**Sequential mutations in a nanobody against a DUF190 domain-containing protein**

The target is a DUF190 domain-containing protein from Oscillospiraceae, and the binder is a nanobody; residues are numbered sequentially along each chain as shown.

Target sequence: MDRQLIQYTIFVGLADRKTGFQKYSIEKYLSILKNVCGSYHVPFSFHSISGGYFHKDGRYIEENTLSLMLVDIPEKTVIEIAKDLCAFFNQESVMVTSSPTNIIFVNEHIE

Starting nanobody: QVQLQESGGGLVQPGGSLRLSCAASGSILEILGSGWYRQTPGNQRELVATISSYDRIRYADSLKGRFTISRENAENTVYLQMNSLKPEDTAIYYCKYMILNASGQFNNYWGQGTQVTVSS

In silico complex, binder last:
Amino acid sequence: MDRQLIQYTIFVGLADRKTGFQKYSIEKYLSILKNVCGSYHVPFSFHSISGGYFHKDGRYIEENTLSLMLVDIPEKTVIEIAKDLCAFFNQESVMVTSSPTNIIFVNEHIE
Amino acid sequence: QVQLQESGGGLVQPGGSLRLSCAASGSILEILGSGWYRQTPGNQRELVATISSYDRIRYADSLKGRFTISRENAENTVYLQMNSLKPEDTAIYYCKYMILNASGQFNNYWGQGTQVTVSS
């Protein structure tokens, strides 16, 4: 019976929880993200996205978000990374999703 | 350039206490956070504690409240108070800073390490 791999995705917003504003450029937040991942010696992929949501008071909020993709990384390590990002990005929380996945590595055969 | 100065390590008996210090100096535009990690031979460095510029603190679960991290903004210094020390706390302790340098990017900076030995 084959074991499925798990893809984890961490979504961390760039708007400071206290001020509601984005304090740094996306490039600076990427440098923070890279250094956090480097501290755990994990490979990663990322992209930035923009989104919107409605605040409890009815206001529409637009926010830049970094999406960090981690495949076949122990859940304990994913959670530690998420905690670091939550703290360094000064967020109330970060969202972590998990999905079963299968991966293959495809190479080019010259023969 | 950024320089880190660690101090406070050494030999202590089980149950004893030590206080580590790490001061950052040099070309520092902003400190986002700092912390302490430890390493034993043959193992990866592991988190001990971190504190951010927002005063958000994390501890390794295994330390069970025996260690306290703090910082002093005026001196760019992070401290680790280690109480109720046990032989398994014997390790090299490294401070780490995440600092915005003159290049305009955040980078990790690591201290040289200080030995803590807990034995009778």
């Amino acid at each position: 019976m084959d074991r499925q791999l798990i893809q984890y995705t961490i979504f961390v917003g760039l708007a400071d929880r206290k001020t509601g504003f984005q304090k740094y450029s996306i490039e600076k937040y990427l440098s923070i993200l890279k250094n956090v991942c480097g501290s755990y010696h994990v490979p990663f992929s990322f992209h930035s996205i923009s989104g919107g949501y409605f605040h409890k008071d009815g206001r529409y909020i637009e926010e830049n978000t970094l999406s960090l993709m981690l495949v076949d990384i122990p859940e304990k390590t994913v959670i530690e990374i998420a905690k670091d990002l939550c703290a360094f990005f000064n967020q109330e929380s970060v969202m972590v999703t998990s999905s079963p996945t299968n991966i293959i590595f495809v190479n080019e055969h010259i023969e | 350039q950024v320089q880190l100065q660690e101090s406070g390590g050494g030999l202590v008996q089980p149950g004893g206490s030590l206080r580590l210090s790490c001061a950052a100096s040099g070309s520092i535009l902003e400190i986002l956070g700092s912390g302490w990690y430890r390493q034993t031979p043959g193992n990866q460095r592991e988190l001990v504690a971190t504190i951010s510029s927002y005063d958000r603190i994390r501890y390794a679960d295994s330390l069970k409240g025996r260690f306290t991290i703090s910082r002093e903004n005026a001196e760019n210094t992070v401290y680790l108070q280690m109480n109720s020390l046990k032989p398994e706390d014997t390790a090299i302790y490294y401070c780490k800073y995440m600092i915005l340098n003159a290049s305009g990017q955040f980078n990790n900076y690591w201290g040289q390490g200080t030995q803590v030995t807990v034995s009778s």

The structures and the verdicts on binding below are all computed, and none has been tested by experiment.

Trial 1 made two mutations in CDR3 of the nanobody, L100D and Q105L. In the starting design, the binder's L100 packed against K28 of the target, and its Q105 packed against the target's S31. The double mutant is expected to enhance affinity, and it became the best design so far. In the model, D100 still lay against K28 and added a salt bridge to it, while L105 reached both E27 and S31. The binder's E30, in CDR1, also gained a salt bridge with K28. Leucine's larger nonpolar surface at 105 may have helped, but the two mutations were not separated.

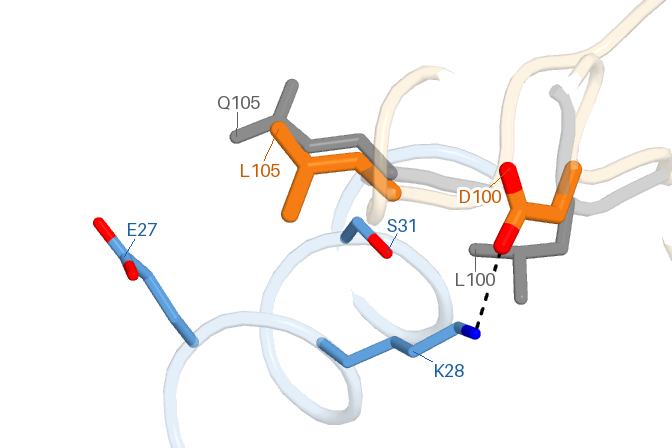
Close-up of L100D and Q105L, with the old side chains in gray, the new ones in orange, and the target's E27, K28 and S31 in blue. Each close-up shows one of several predicted models, with close polar atoms joined by dashes; a bond that most other predictions lack is treated as absent in the text.

Trial 2 combined R56F in CDR2 with K96R, N107G and N108R in CDR3. The binder's R56 had hydrogen-bonded through its side chain to N90 and to the backbone of C86 and Q91, and had packed on C86 and A87, though with the like charge of the target's R17 nearby. K96 had hydrogen-bonded to S39, and N107 had made only slight contact with N35. N108 had packed on N35, hydrogen-bonded to it through both backbone and side chain, and reached S39. The variant underperformed in silico by a wide margin, so the trial 1 design stayed in place. The model gave no reliable placement, so no new contacts can be read. One possible reason is that arginine is much bulkier than the asparagine it replaced at 108.

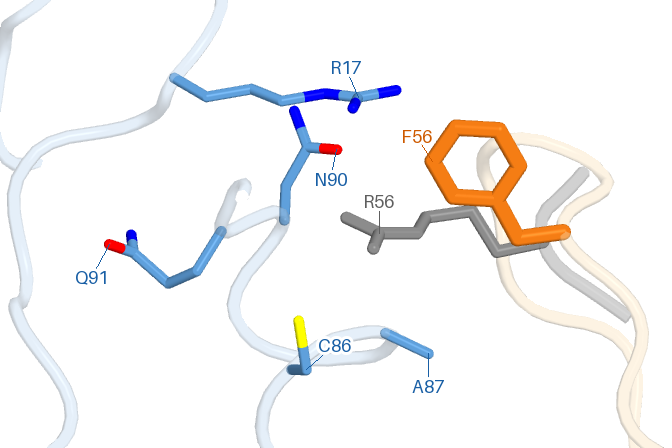
Close-up of R56F, with the variant laid onto the earlier design's pose and the target's R17, C86, A87, N90 and Q91 drawn.

Trial 3 made E30A in CDR1 and Y54E in CDR2. The binder's E30 had formed salt bridges with K23 and K28 and had both packed on and hydrogen-bonded to Y24, while Y54 had packed on the target's N90. Predicted affinity was about the same, and the best design so far was unchanged. A30 made no steady contact with the target, but E54 kept its packing on N90 and formed a salt bridge with K18. The new charge pair may have offset the ones lost at position 30.

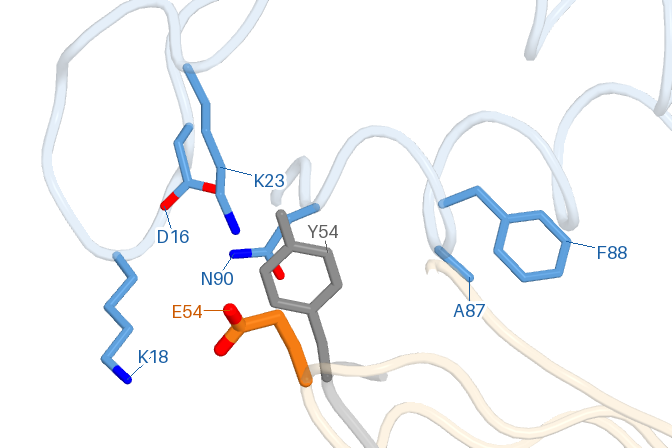
Close-up of Y54E, with the target's D16, K18, K23, A87, F88 and N90 drawn.

Trial 4 returned to the trial 1 design and introduced Y54I and F106K. Y54 had packed on N90. The binder's F106, in CDR3, had packed on Y24, K28 and I32 of the target, with its backbone hydrogen-bonded to S31 and N35. This variant is expected to reduce affinity greatly and was not carried forward. Again there was no dependable pose from which to read contacts. The likely problem at 106 is that lysine puts a positive charge where an aromatic ring had sat, close to the target's own K28.

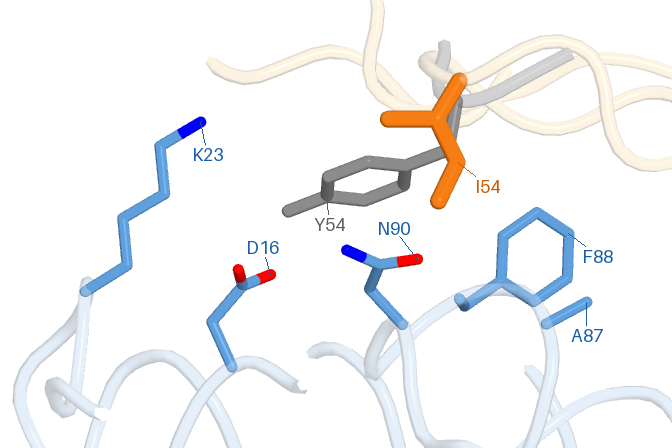
Close-up of Y54I, with the variant laid onto the earlier design's pose and the target's D16, K23, A87, F88 and N90 drawn.

Trial 5 paired S52T in CDR2 with M98L in CDR3. The binder's S52 had packed on F88, and M98 had packed on I32, N35 and F88. The pair outperformed the trial 1 design in silico and replaced it as the best design so far. T52 touched A87 as well as F88; L98 kept N35 and F88 but gave up I32. R58 of the binder no longer packed on D84, though its salt bridges to E80 and D84 remained. Threonine's extra methyl group could account for the added contact with A87, but the gain cannot be assigned to either mutation.

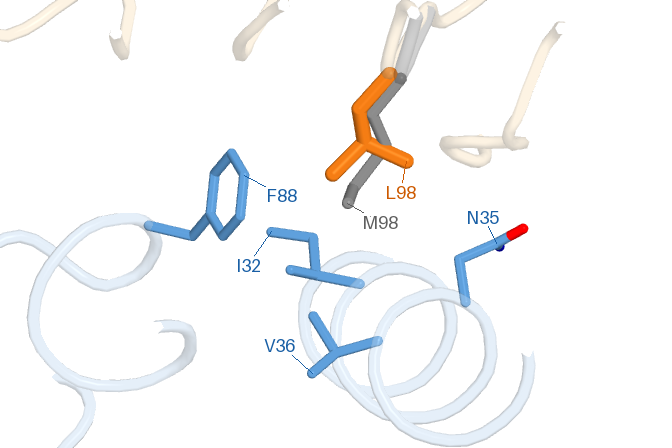
Close-up of M98L, with the target's I32, N35, V36 and F88 drawn.

Trial 6 tested R56Y and D100Q. By now the binder's R56 packed on A87 and hydrogen-bonded to N90 and to the backbone of Q91, while D100 packed on K28 and formed a salt bridge with it. The predictions put this variant level with the best design so far, which was kept. Y56 retained only the packing on A87, and Q100 hardly met K28. The salt bridge from E30 to K28 disappeared too, while L105 gained packing on K28 and F106 on S31. These new contacts may have made up for the lost polar ones.

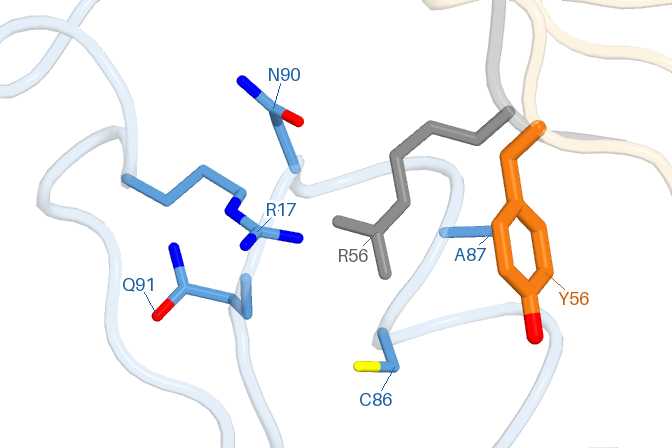
Close-up of R56Y, with the target's R17, C86, A87, N90 and Q91 drawn.

Trial 7 changed two nonpolar residues of CDR3, L98W and F106L. L98 had packed on N35 and F88, and F106 on Y24, K28 and I32, with backbone hydrogen bonds to S31 and N35. The variant is expected to reduce affinity, so the trial 5 design remained the best. W98 packed only on F88. L106 kept both backbone hydrogen bonds and packed on S31, I32 and N35, but lost Y24 and K28. The binder's L105 also lost its packing on E27 and S31. Leucine is smaller than phenylalanine and has no ring, which may explain the narrower reach at 106.

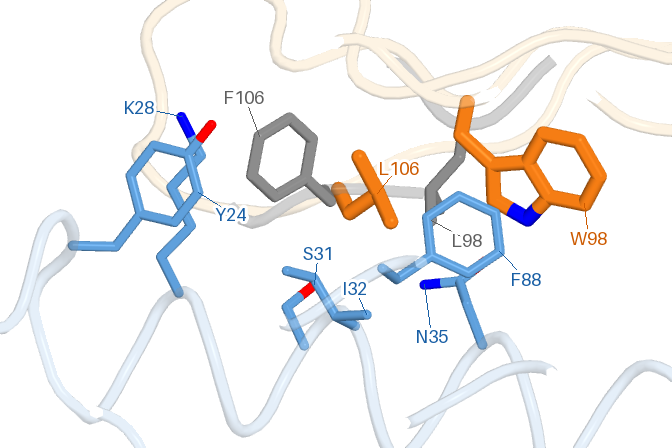
Close-up of L98W and F106L, with the target's Y24, K28, S31, I32, N35 and F88 drawn.

Trial 8 made T52S and R56K, both in CDR2. T52 had packed on A87 and F88; R56 had packed on A87 and hydrogen-bonded to N90 and the backbone of Q91. Predicted affinity barely moved, and the mutations were not adopted. S52 kept F88 but lost A87, and K56 kept everything except the hydrogen bond to N90. R58 gained a hydrogen bond to the target's Y40, while E30 lost its salt bridge with K28. Lysine preserves the positive charge of arginine, which may be why so much of the old contact survived at 56.

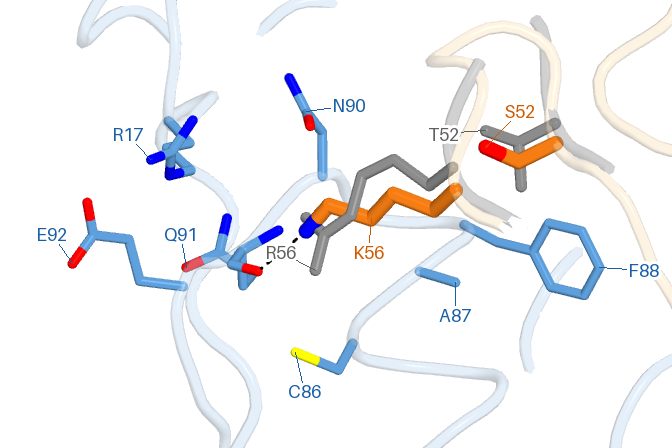
Close-up of T52S and R56K, with the target's R17, C86, A87, F88, N90, Q91 and E92 drawn.

Trial 9 combined E30L with Y54S. E30 had bridged to K23 and K28 and had packed on and hydrogen-bonded to Y24, and Y54 had packed on N90. In silico the variant fell far below the best design so far, which stood. L30 still packed on Y24 but could offer the lysines no charge, S54 scarcely met N90, and D100 stopped packing on K28. Unlike trial 3, no new salt bridge replaced the lost ones, which may explain the different result.

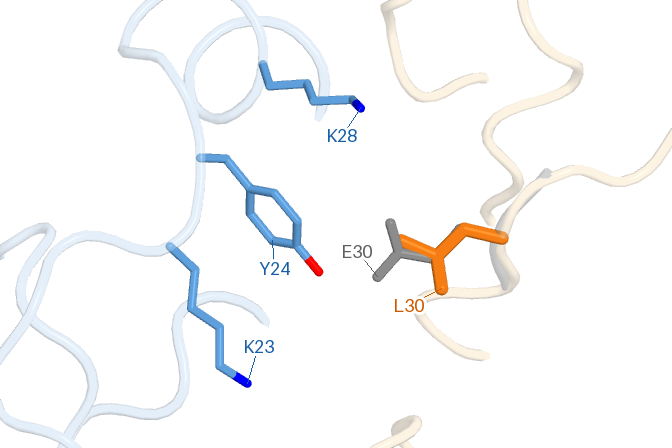
Close-up of E30L, with the target's K23, Y24 and K28 drawn.

Trial 10 spread four mutations over the three loops: L32I, R56H, L105E and N107S. The binder's L32 had packed on I32 and F88 of the target, R56 on A87 with hydrogen bonds to N90 and the backbone of Q91, and L105 on E27 and S31; N107 had only grazed N35. The combination underperformed in silico and was set aside. The binder's I32 packed on the target's Y24 and I32 but not F88, and H56 lost only the backbone of Q91. E105 had little contact left with E27, K28 or S31, and S107 had no steady contact. A negative charge at 105 beside the target's E27 is a likely weakness, though three other mutations came with it.

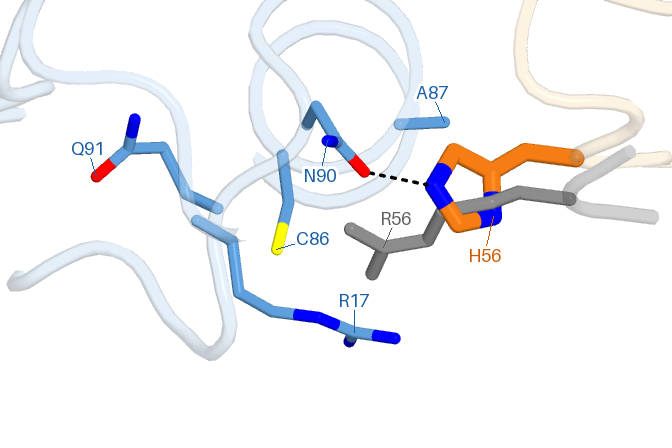
Close-up of R56H, with the target's R17, C86, A87, N90 and Q91 drawn.

Trial 11 introduced G33S in CDR1, Y54E in CDR2, and L105F and F106N in CDR3. G33 had only brushed F88, Y54 had packed on N90, L105 on E27 and S31, and F106 on Y24, K28 and I32, with its two backbone hydrogen bonds. A large loss of affinity is predicted, and the trial 5 design was retained. S33 packed on F88, and E54 formed salt bridges with K18 and K23 despite the like charge of D16 nearby. F105, however, had no steady contact, and N106 kept only S31. Small, polar asparagine cannot replace the nonpolar packing of phenylalanine, a likely part of the loss.

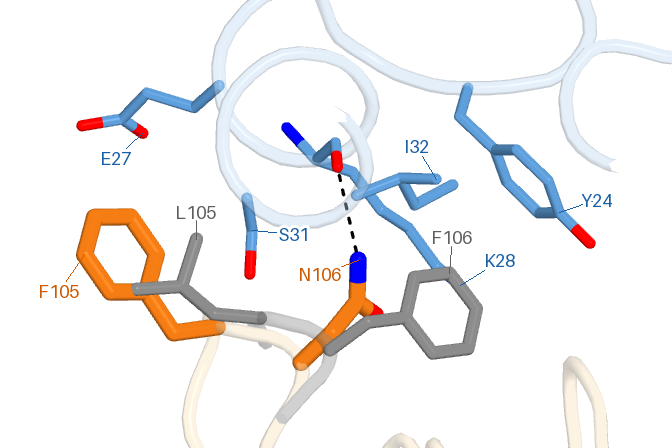
Close-up of L105F and F106N, with the target's Y24, E27, K28, S31 and I32 drawn.

Trial 12 made L32F in CDR1 and R58I in CDR2. L32 had packed on the target's I32 and F88. R58 had formed salt bridges with E80 and D84 and packed on K83, despite the like charge there. The double mutant is expected to reduce affinity severely, and nothing was carried forward. F32 kept its old contacts and added Y24, whereas I58 packed on K83 and A87 with no charge to pair with the two acids. Loss of those salt bridges is the likelier cause, though position 32 changed as well.

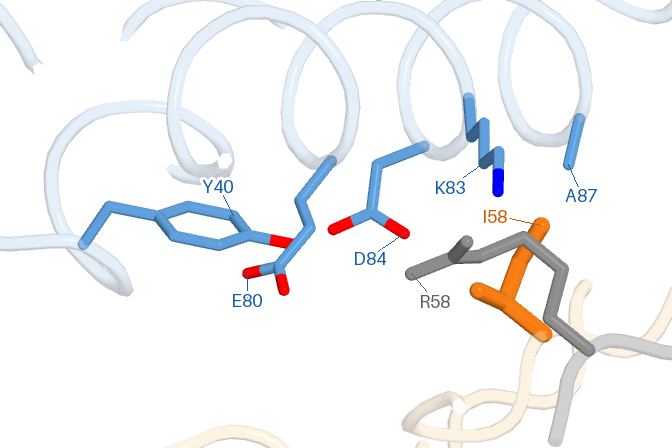
Close-up of R58I, with the target's Y40, E80, K83, D84 and A87 drawn.

Trial 13 tested E30K and D100N. E30 had bridged to K23 and K28 and had also engaged Y24, and D100 had packed on K28 and formed a salt bridge with it. The variant underperformed by a wide margin in silico, leaving the best design so far in place. K30 held no steady contact, and N100 hardly met K28. A positive charge at 30 would be expected to repel the two lysines that glutamate had attracted.

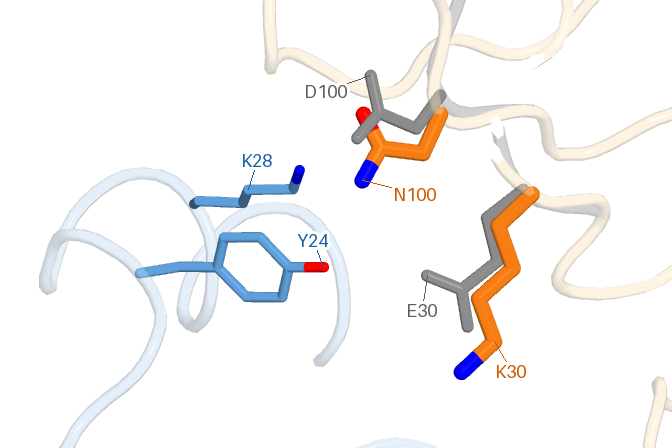
Close-up of E30K and D100N, with the old binder laid onto the new pose and the target's Y24 and K28 drawn.

Trial 14 joined E30L to L105T. E30 had made the same contacts with K23, Y24 and K28, and L105 had packed on E27 and S31. The pair is expected to reduce affinity and was dropped. L30 packed on Y24 alone, and T105 kept S31 but lost E27. D100 also stopped packing on K28, while L32 gained packing on Y24 and R58 on D84. Threonine is smaller and more polar than leucine, which may account for the reduced packing at 105.

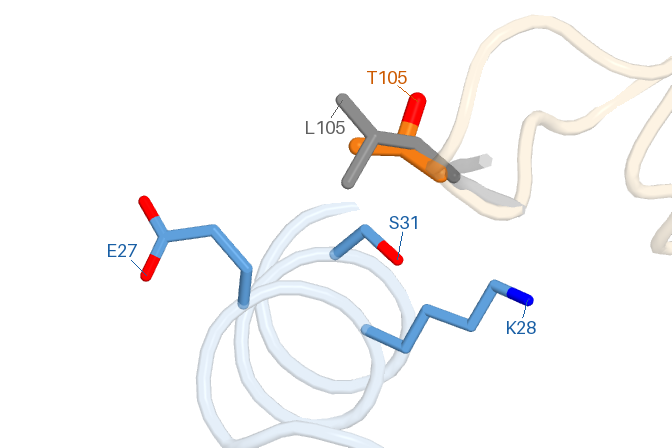
Close-up of L105T, with the target's E27, K28 and S31 drawn.

Trial 15 placed serine at two positions, R56S and N108S. R56 had packed on A87 and hydrogen-bonded to N90 and the backbone of Q91; N108 had packed on N35, hydrogen-bonded to it through backbone and side chain, and reached S39. Predicted affinity was essentially unchanged, and the earlier design was kept. S56 was left with slight contact at A87. S108 lost S39 but kept its backbone hydrogen bond to N35 and made another to that residue. Serine is small and can still hydrogen-bond, which may explain why it was tolerated at 108.

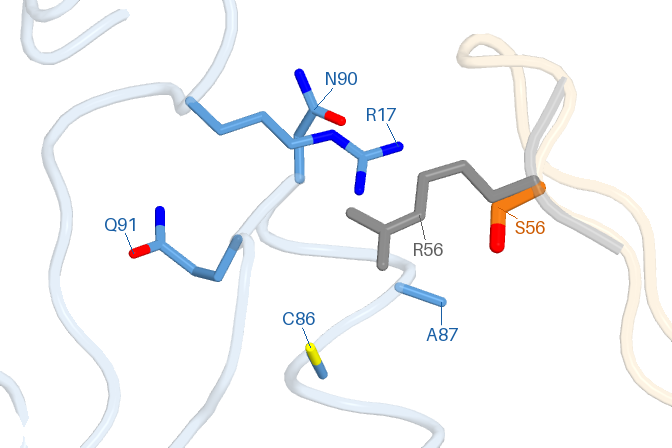
Close-up of R56S, with the target's R17, C86, A87, N90 and Q91 drawn.

Trial 16 put tyrosine at two nonpolar positions, L32Y and F106Y. L32 had packed on the target's I32 and F88, and F106 on Y24, K28 and I32, with backbone hydrogen bonds to S31 and N35. The variant is expected to reduce affinity greatly, and it was rejected. The modelled pose shifted. Y32 kept its contacts, but Y106 exchanged Y24 for F88 and lost the backbone hydrogen bond to N35, and T52 lost all its packing. The added hydroxyl groups may be poorly accommodated in these mostly nonpolar contacts.

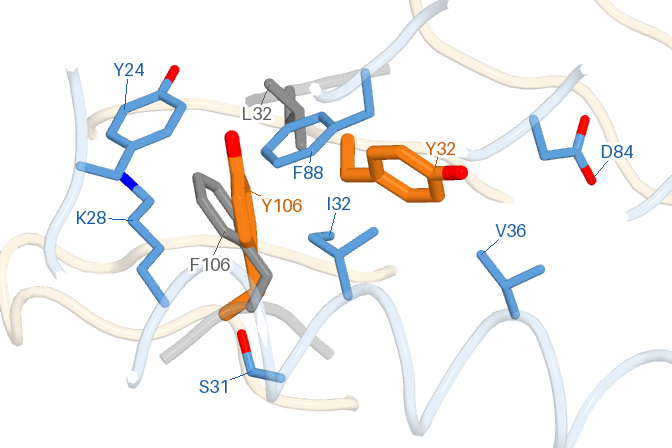
Close-up of L32Y and F106Y, with the target's Y24, K28, S31, I32, V36, D84 and F88 drawn.

Trial 17 revisited CDR2 with T52S and R56Q. T52 had packed on A87 and F88, and R56 on A87, with hydrogen bonds to N90 and the backbone of Q91. The result was again on a par with the best design so far, which was not replaced. S52 kept only F88, while Q56 kept A87 and N90 but not Q91. Glutamine has no charge but can still hydrogen-bond, which fits the partial retention of contacts.

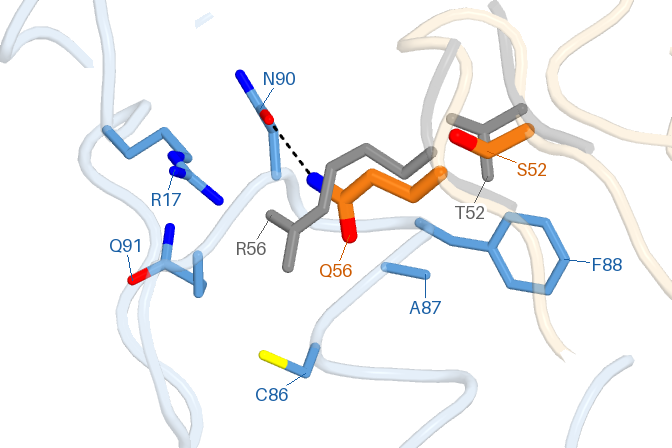
Close-up of T52S and R56Q, with the target's R17, C86, A87, F88, N90 and Q91 drawn.

Trial 18 made G33K in CDR1 and R58Y in CDR2. G33 had only brushed F88, while R58 had bridged to E80 and D84 and packed on K83. The variant fell far short of the best design so far in silico. The pose shifted, K33 packed on F88, and Y58 had no steady contact with the target. R56 picked up a salt bridge with E80, but tyrosine's lack of positive charge probably left the acidic pair poorly matched.

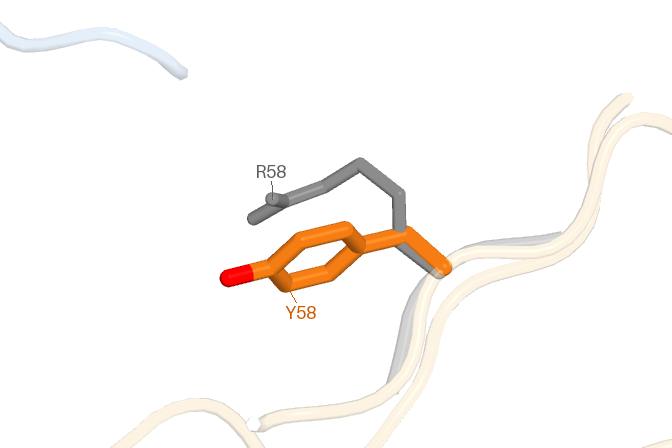
Close-up of R58Y, with the old binder laid onto the new pose and no target residue close enough to be drawn.

Trial 19 combined R56T with three neighboring CDR3 mutations, D100L, N101D and A102P. R56 had packed on A87 and hydrogen-bonded to N90 and the backbone of Q91, and D100 had packed on and bridged to K28; N101 and A102 had no steady contact. The combination is expected to enhance affinity, and it became the best design so far. T56 kept A87, and L100 kept its packing on K28 without the salt bridge. D101 and P102 still touched nothing steadily, and E30 lost its bridge to K28. The contacts do not explain the gain; proline may stiffen the loop, but no variant isolates that effect.

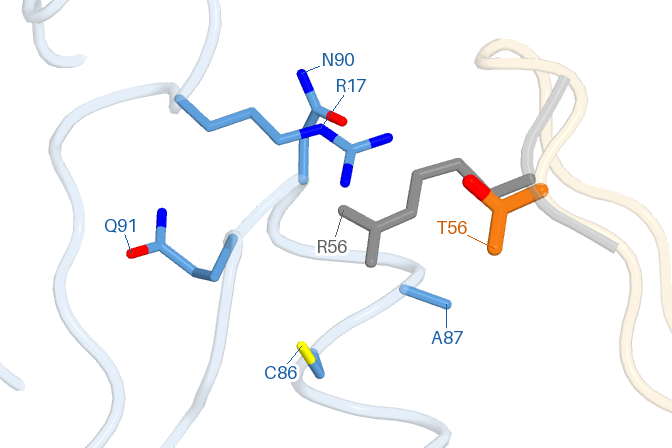
Close-up of R56T, with the target's R17, C86, A87, N90 and Q91 drawn.

The trial 19 variant was the best design overall. It is predicted to be far better than the starting nanobody, with a confidently modelled interface.

Final nanobody: QVQLQESGGGLVQPGGSLRLSCAASGSILEILGSGWYRQTPGNQRELVATITSYDTIRYADSLKGRFTISRENAENTVYLQMNSLKPEDTAIYYCKYLILDPSGLFNNYWGQGTQVTVSS

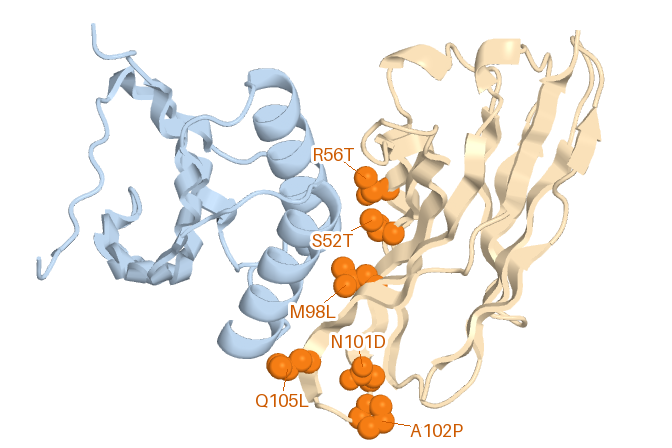
The whole final complex, with the target in pale blue, the binder in pale orange, and the side chains that differ from the start as orange spheres.

For this target, the predictions favor a nonpolar center flanked by matched charges. At 106 they favor phenylalanine, packed on Y24, K28 and I32; lysine, leucine, asparagine and tyrosine all came with losses. Leucine is favored at 32, 98 and 105, where the alternatives tried after it was in place did worse. Arginine at 58 suits the acidic pair E80 and D84, and both uncharged replacements accompanied large losses. Each of these mutations came with others, so the agreement among trials is suggestive, not proof.

Other positions carry more doubt. Glutamate at 30 suits K23 and K28, and lysine there looks especially unwise, yet alanine was tolerated alongside Y54E. Tyrosine at 54 remains the safer choice, since glutamate gave mixed results in different company. Position 56 is permissive: tyrosine, lysine, serine and glutamine changed little in their pairs, and threonine was part of a gain. At 100, both aspartate and leucine appeared in improved designs, so a salt bridge to K28 seems optional. Threonine at 52 arrived with a gain, but going back to serine cost little. At 108, serine was tolerated, while arginine appeared only in a poor combination.

The predictions therefore advise against placing positive charge near K23 and K28, negative charge beside E27, or polar groups in the nonpolar center, and against giving up the positive charge that faces E80 and D84. Side chains larger than glycine at 33 also look risky, though both were tried only alongside other disruptive mutations.